# Editing a minibinder against a bacterial four helix bundle protein

The target is a four helix bundle protein from bacteria.

Target sequence: MKRSKSIFDKIGALIPGYRGYAERDSRRNCDKLIRNQISEKLSECVLNINNKIKIEIKNSNFDTLQELEECRQKFNILSDKIKYAPYGESSLFGDSQIKEDELQKIYELDFELYSLLQESEKHLAEATILDILIYIGSIETMINKRNNFIKEYK

Starting binder sequence: MRLDRLDERLLRAIKNRKLRSFARRLYRFYGRELAADPAYREFLRRAPEPPRTREERIRAAAELATVIIGVAYGLTEAERESLRPTFVRAFRR

A model of the two together, with the target as the first chain:
């Protein structure tokens, strides 16, 4: 069975223990691993926003504090959303083999979501409120795409 | 624990409108966490009576804001100390 080396190998290098979804017995553990990793990175974004708020207060810049707190709460909401994703009984975790093109899709979703979070976190310290809102919107879109793919998998 | 009427008076006395709104919102949102915080309990113990001078009000409001923000963002004592002078200056204006 042919595997996409570029995407799967990239995820494996980033996330120790990522085994993918080809093997039935590893599918739930892989999903749980990636969801926990994404949730953990979102919690790091919350801490980065905490630091931005501390810096703004220390500089007597009070104009953006409320917006920063709202951004922080939005990261917390996204962290909970991915951590406690309500798939129920998705066919993705069933007994059937997953077609190669469907495996490619979920690998791309996992890689793109994780990569987006890495990039967002990297730039968060210098980010404006507008930049942060764009990051939040992009991450939410990717989380929704992933959750819908799994929930609707037939 | 019920929120102290002195706390509400101190927060309302903050002159900077943006900081006042921010601190009051955090105070209401994090009330449960604040009630459990050792620094808040120490604040209540040291300031059982209304401040009598403008300077005492400023320092009490700065202490309260420091504790509220410390609870909301998980600040260490060192971080709280670094922010306290900023609040004192802001509340004098």
């Amino acid at each position: 069975m042919k595997r996409s080396k570029s995407i799967f190998d990239k995820i494996g290098a980033l996330i120790p223990g990522y085994r993918g979804y080809a093997e039935r017995d590893s599918r739930r553990n892989c999903d749980k691993l990636i969801r926990n990793q994404i949730s953990e990175k979102l919690s790091e974004c919350v801490l980065n926003i905490n630091n931005k708020i501390k810096i703004e207060i220390k500089n007597s810049n009070f104009d953006t504090l409320q917006e920063l707190e709202e951004c922080r709460q939005k990261f917390n909401i996204l962290s909970d959303k991915i951590k406690y994703a309500p798939y129920g009984e998705s066919s993705l975790f069933g007994d059937s083999q997953i077609k190669e093109d469907e495996l490619q899709k979920i690998y791309e979703l996992d890689f793109e979501l994780y990569s987006l979070l890495q990039e967002s976190e990297k730039h968060l310290a210098e980010a404006t409120i507008l930049d942060i809102l764009i990051y939040i919107g992009s991450i939410e879109t990717m989380i929704n795409k992933r959750n819908n793919f799994i929930k609707e998998y037939k | 624990m019920r929120l102290d009427r002195l706390d509400e008076r101190l927060l309302r006395a903050i002159k900077n409108r943006k900081l006042r709104s921010f601190a009051r919102r955090l105070y209401r949102f994090y009330g449960r966490e604040l009630a459990a915080d050792p620094a808040y309990r120490e604040f209540l113990r040291r300031a059982p009576e209304p401040p009598r001078t403008r300077e005492e009000r400023i320092r009490a409001a700065a202490e309260l804001a420091t504790v509220i923000i410390g609870v909301a963002y998980g600040l260490t004592e060192a971080e709280r100390e670094s922010l306290r002078p900023t609040f004192v200056r802001a509340f004098r204006r």

All structures and outcomes here are computed, not measured, with each effect judged at the interface of a predicted complex.

## 1. S21→D and E63→D

Problem: What happens when aspartate replaces both S21 in the binder's helix 2 and E63 in its helix 4?

Solution: Predicted binding is essentially unchanged, and the starting design remains the current lead. Binder S21 only grazes target Q66, and D21 has no consistent partner. Binder position 63 makes no lasting contact with either side chain, so there seems to be little to lose at these sites.

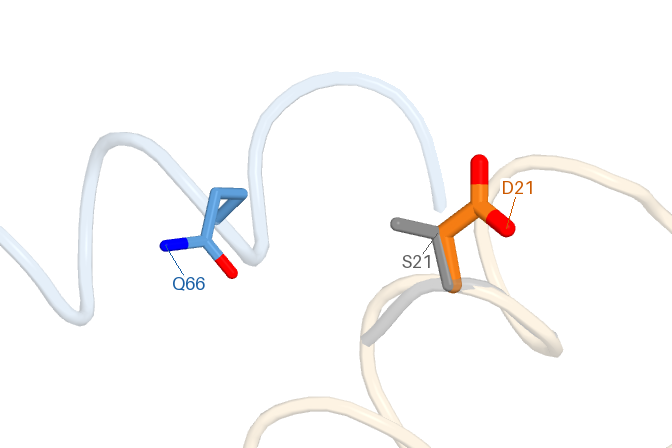
Binder S21→D near target Q66, with the old side chain in gray, the new one in orange and the target in blue. Throughout, dashed lines are the polar contacts of just the one model drawn; some don't hold up in repeat predictions, and the text doesn't count them.

## 2. L26→E and E79→T

Problem: How does the binder respond to L26→E in helix 2 together with E79→T in helix 5?

Solution: Predicted affinity falls sharply, and both edits are dropped. In the current lead, binder L26 rests against target E69, while binder E79 forms a salt bridge with target K54. The variant cannot be placed reliably on the target. A new negative charge beside E69 and the loss of the charge facing K54 could each contribute.

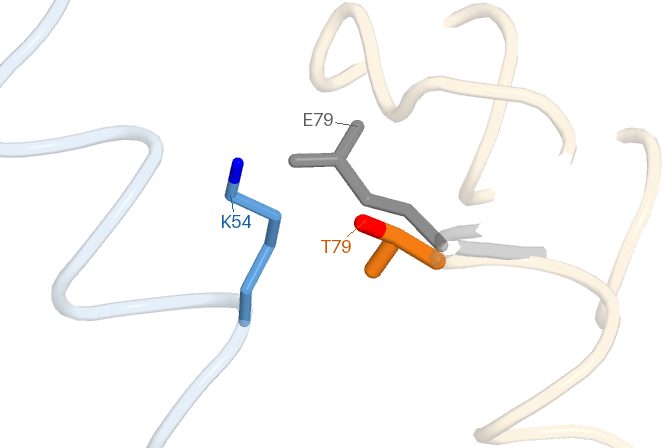
Binder E79→T and target K54, with the variant superimposed on the earlier design's pose.

## 3. T86→S

Problem: Does it matter if T86→S removes a methyl group from the binder's helix 5?

Solution: The edit is predicted to be tolerated, but brings no clear gain and is not kept. Binder T86 lies against target I57 and S60, whereas S86 hydrogen bonds to the backbone of target I57 and K58. The polar contacts may make up for the lost packing.

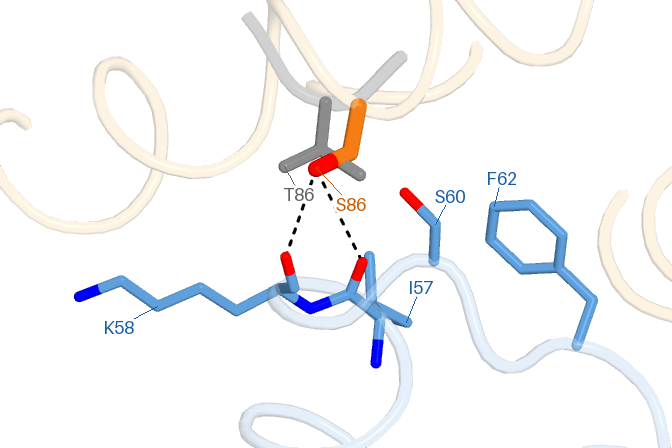
Binder T86→S among target I57, K58, S60 and F62.

## 4. L83→Q

Problem: What does L83→Q, an amide in place of a hydrocarbon branch, do in the binder's helix 5?

Solution: The modelled interaction gets weaker, so leucine stays. Binder L83 sits against target I57 and K58, where isoleucine and the carbon stem of lysine offer a nonpolar surface. Glutamine probably suits that surface less well, though the variant's placement is too uncertain to assign new contacts.

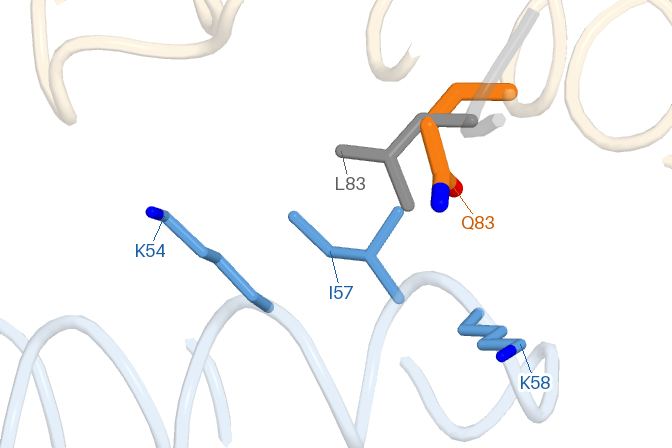
Binder L83→Q beside target K54, I57 and K58.

## 5. E79→D and F87→D

Problem: What follows when E79→D and F87→D put two aspartates into the binder's helix 5?

Solution: This variant underperforms in silico and is set aside. Beforehand, binder E79 pairs with target K54 and binder F87 leans on target I57; afterward, no dependable arrangement emerges. The shorter acid may reach the lysine less easily, and a carboxylate is a poor partner for isoleucine, but the two effects cannot be separated.

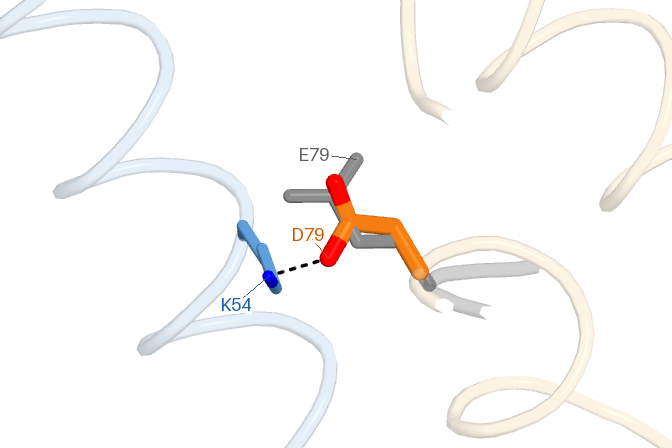
Binder E79→D next to target K54.

## 6. F22→M

Problem: How does a flexible chain compare with an aromatic ring when F22→M is made in the binder's helix 2?

Solution: Predicted binding is weaker, and the current lead keeps phenylalanine. Binder F22 spans target L65, Q66 and E69, while M22 retains only L65. Binder K18 also loses its contact with target F62. Being hydrophobic is apparently not enough here, and the breadth of the ring seems to matter.

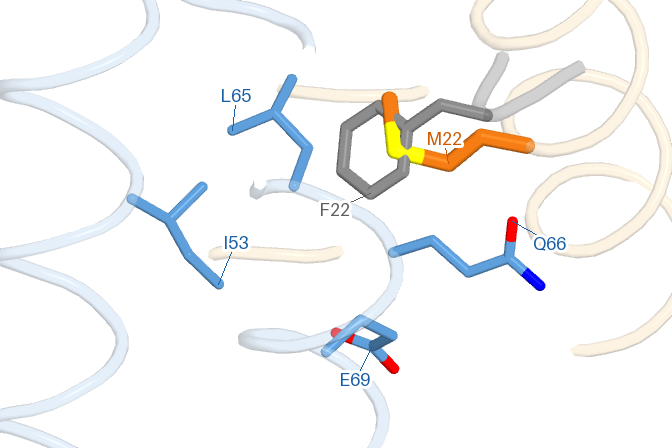
Binder F22→M with target I53, L65, Q66 and E69.

## 7. L83→R

Problem: What is the effect of L83→R, which brings a long, positively charged side chain to the binder's helix 5?

Solution: The edit is predicted to be severely damaging and is discarded. Binder L83 touches target I57 and K58, but with arginine the model finds no convincing fit. Like glutamine, arginine puts a polar group on a nonpolar patch, and repulsion from K58 may explain the larger penalty.

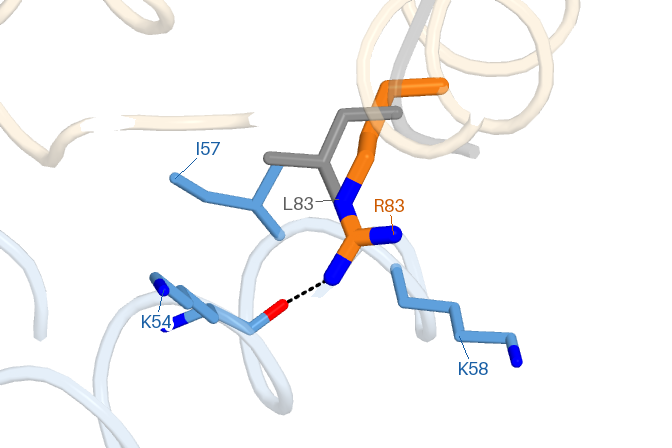
Binder L83→R alongside target K54, I57 and K58.

## 8. D37→S

Problem: Does anything change when D37→S removes a negative charge from a binder loop?

Solution: Predicted affinity stays about level, and the starting design is still the current lead. Neither aspartate nor serine at this position engages the target consistently, which probably explains the indifference.

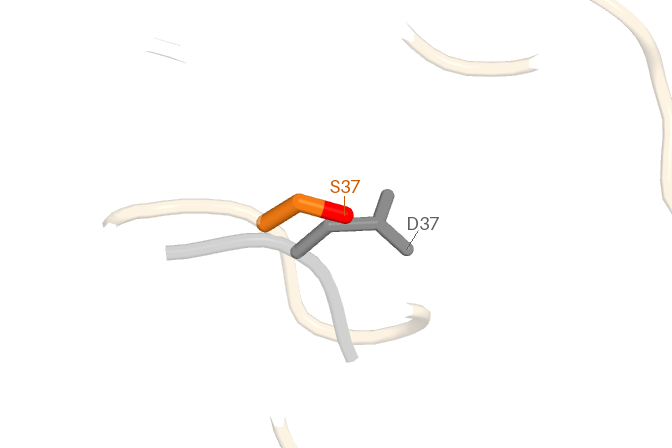
Binder D37→S, with no target residue near enough to be drawn.

## 9. F29→R

Problem: How does the design fare when F29→R exchanges a ring for a positive charge in the binder's helix 2?

Solution: Predicted binding is stronger, and this variant becomes the current lead. Binder F29 only brushes target Q73, whereas R29 settles against it. Arginine's reach and polar tip plausibly suit this polar stretch of the target, which also carries the acidic E69.

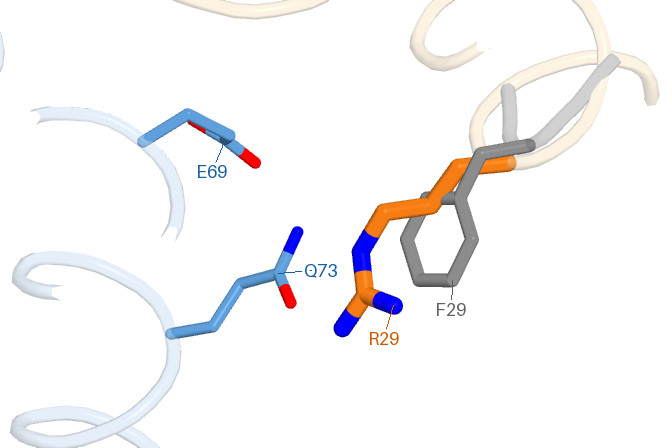
Binder F29→R near target E69 and Q73.

## 10. A72→Y

Problem: What comes of A72→Y, which swaps a methyl group for a large aromatic side chain in the binder's helix 4?

Solution: The modelled interaction gets much weaker, so the edit is left behind. Binder A72 makes only glancing contact with target R72, and the tyrosine variant has no trustworthy position on the target. There may simply be too little room for the ring.

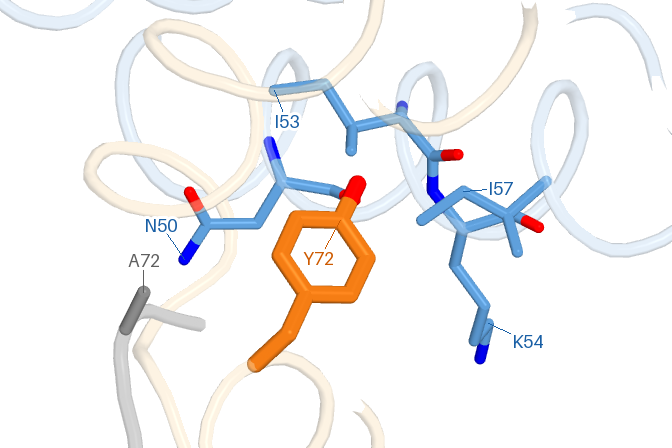
Binder A72→Y overlaid on the earlier design's pose, with target N50, I53, K54 and I57.

## 11. K18→R

Problem: What difference does K18→R make in the binder's helix 2, given that the charge stays positive?

Solution: The variant roughly matches the current lead in silico and is not adopted. Binder K18 lies against target F62. R18 keeps that contact, touches target D63 and forms a salt bridge with target E67. The added contacts do not explain the flat result, although exposed salt bridges often contribute little because water competes for both partners.

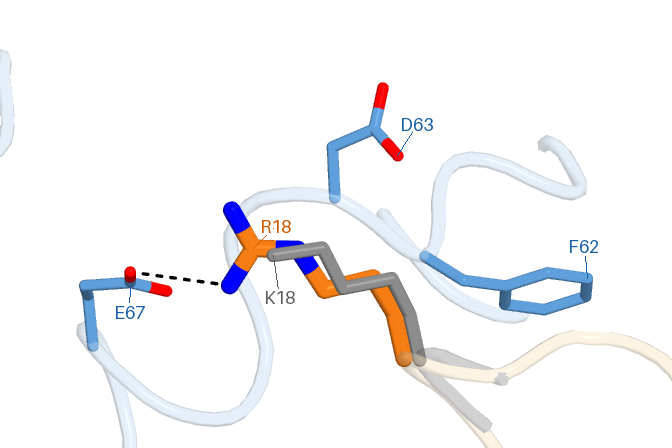
Binder K18→R with target F62, D63 and E67.

## 12. F22→M and L83→Q

Problem: What happens when the binder takes F22→M in helix 2 and L83→Q in helix 5 at once?

Solution: Predicted affinity falls steeply, and neither edit is carried forward. In the current lead, binder F22 meets target L65 and Q66, and binder L83 meets target I57 and K58. The variant's own contacts are unresolved. Each edit was unfavorable alone in the starting design, and together they probably loosen the hold of two separate helices.

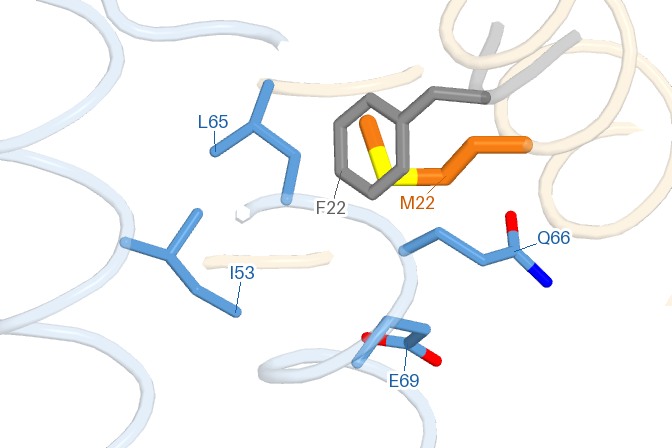
Binder F22→M from the paired edits, with target I53, L65, Q66 and E69.

## 13. T86→W

Problem: How does the largest side chain behave in the binder's helix 5, introduced by T86→W?

Solution: Predicted binding weakens, so threonine is retained. In the current lead, binder T86 nestles against target S60 and F62, while W86 merely skims target K58 and S60. Elsewhere, binder K18 gains a salt bridge with target D63 and binder F22 gains contact with target E69, without offsetting the loss. Since serine was tolerated, the site seems to prefer something small.

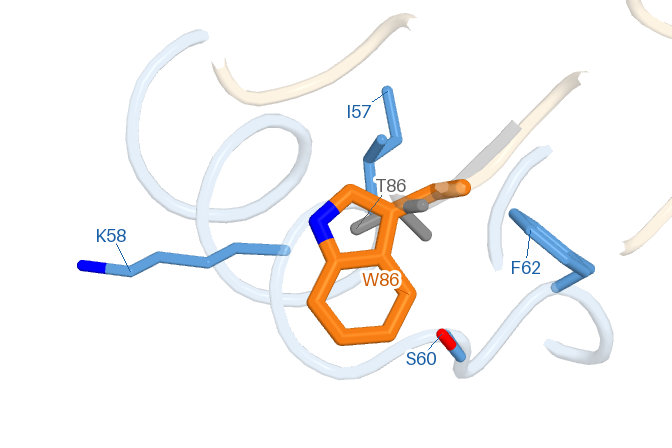
Binder T86→W among target I57, K58, S60 and F62.

## 14. L75→M

Problem: What does L75→M do in the loop between the binder's helices 4 and 5?

Solution: Predicted affinity rises, and M75 joins R29 in the current lead. Both leucine and methionine rest on target K54, so the contacts alone do not account for the gain. The unbranched, more flexible methionine may fit more closely along the lysine's carbon chain.

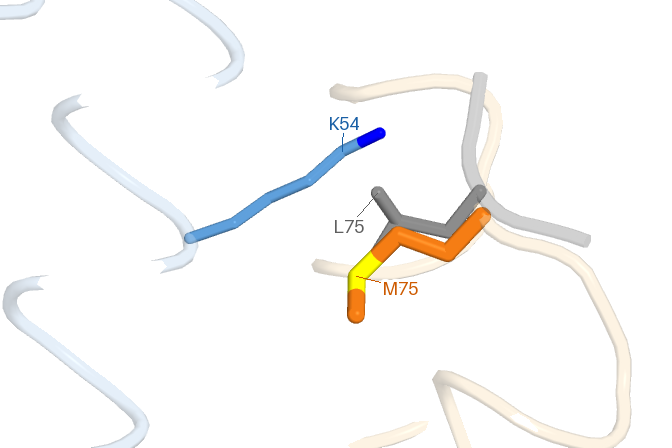
Binder L75→M beside target K54.

## 15. F22→Y

Problem: What is the result of F22→Y, which adds a hydroxyl to the ring in the binder's helix 2?

Solution: The variant underperforms the current lead in silico and is dropped. Binder F22 covers target L65, Q66 and E69, but Y22 holds on to L65 alone. The hydroxyl may need space or a hydrogen bond partner that the site lacks, displacing the ring.

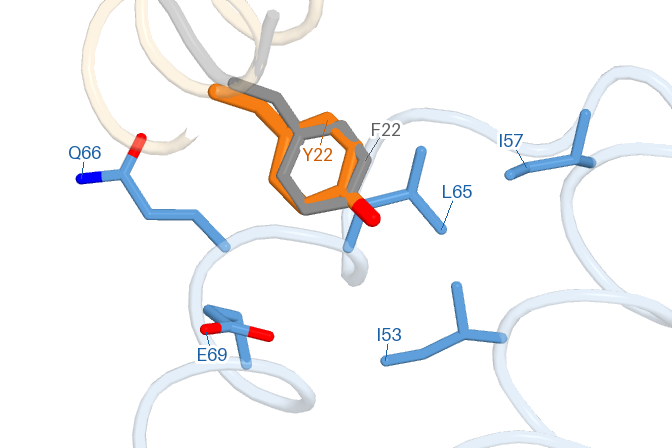
Binder F22→Y with target I53, I57, L65, Q66 and E69.

## 16. Y73→E and F87→T

Problem: How does the binder fare with Y73→E in helix 4 and F87→T in helix 5?

Solution: Predicted binding is far weaker, and both rings stay. Binder Y73 contacts target N50, I53, E69 and R72 and hydrogen bonds to E69, while binder F87 touches target I57. No reliable complex is predicted for the variant. Both edits shrink the nonpolar surface, and glutamate may also repel target E69, but neither edit can be singled out.

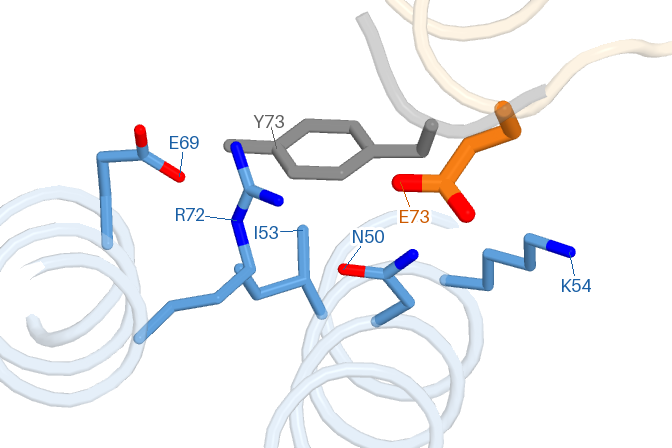
Binder Y73→E placed on the earlier design's pose, with target N50, I53, K54, E69 and R72.

## 17. F22→Q

Problem: What happens when F22→Q puts a polar amide into the binder's helix 2?

Solution: The edit is predicted to be highly damaging, leaving the current lead unchanged. Binder Q22 still reaches target L65 and E69 but loses Q66. Binder R25 also loses a salt bridge with target E70, and binder Y73 no longer presses against target E69. Taken with methionine and tyrosine, this suggests that the site favors a side chain both flat and fully nonpolar.

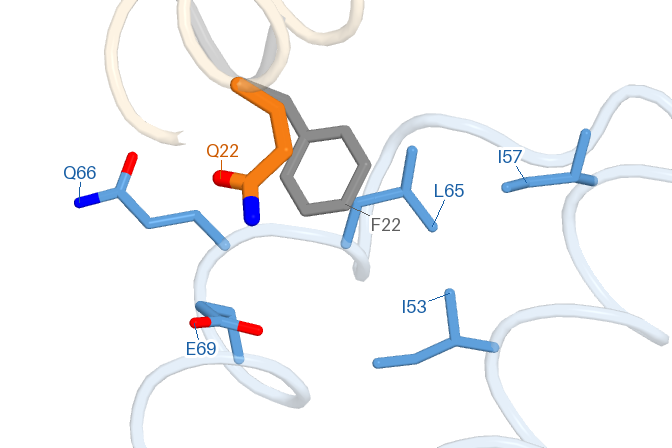
Binder F22→Q near target I53, I57, L65, Q66 and E69.

## 18. A13→Q and A72→V

Problem: What follows from enlarging two binder alanines, with A13→Q in helix 1 and A72→V in helix 4?

Solution: The pair is predicted to be advantageous, and both edits enter the current lead. Binder position 13 has no stable target contact before or after. Where binder A72 only grazed target R72, V72 makes a backbone hydrogen bond to it. Binder Y30 gains packing and a hydrogen bond with target E69, and binder E79 now lies against target K54. Salt bridges from binder R25 to target E70 and from binder R29 to target E69 disappear.

Valine, much smaller than tyrosine, may adjust the fit without crowding it, but neither edit was tested alone.

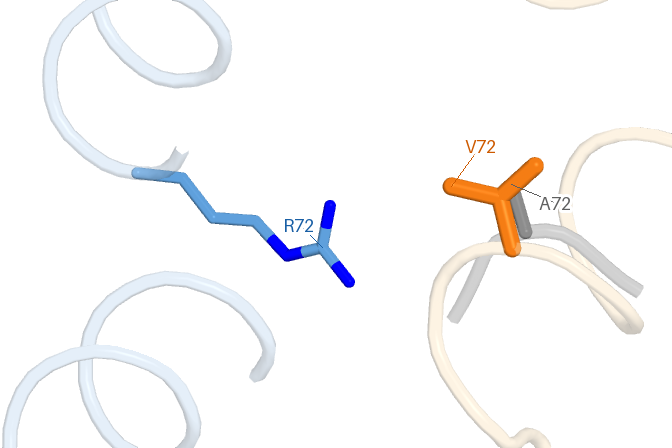
Binder A72→V next to target R72.

## The final design

The best design overall carries A13→Q, F29→R, A72→V and L75→M, and its predicted binding is much stronger than that of the starting design.

Final binder sequence: MRLDRLDERLLRQIKNRKLRSFARRLYRRYGRELAADPAYREFLRRAPEPPRTREERIRAAAELATVIIGVVYGMTEAERESLRPTFVRAFRR

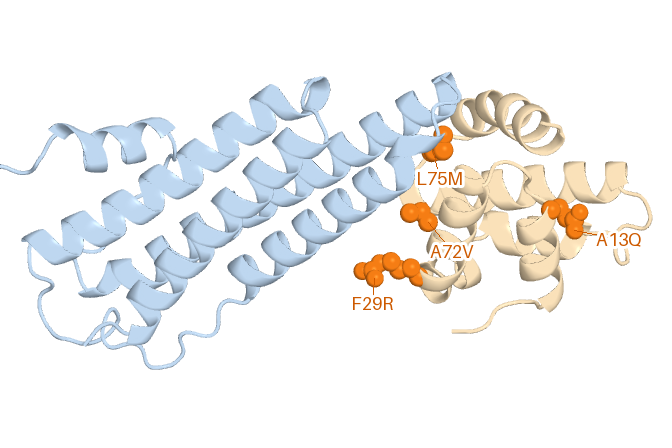
The whole final complex, with the target in pale blue, the binder in pale orange and the side chains that differ from the start as orange spheres.

## What this target wants from a binder

The predictions favor nonpolar cover for the target's I53, I57, F62 and L65. Binder I69, L83 and F87 gather around target I57, binder L19 and A90 meet target F62, and binder F22 rests on target L65. The clearest evidence is for phenylalanine at binder position 22 and leucine at 83. Binder L26, Y73 and F87 also look important, though they were only changed in paired edits.

Around this core, the models favor polar partners for target E69, R72 and Q73: hydrogen-bonding tyrosines at binder positions 30 and 73, and arginine at 29. Target K54 is served by binder M75 for packing and E79 for charge. Small side chains suit two other binder sites, with threonine or serine at 86 and alanine or valine at 72.

The predictions argue against large rings at binder positions 72 and 86, polar or positive side chains at 83, and even close substitutes for F22. More tentatively, they discourage acidic residues facing target E69 or I57. Extra salt bridges do not necessarily raise predicted affinity, so preserving the nonpolar fit comes first.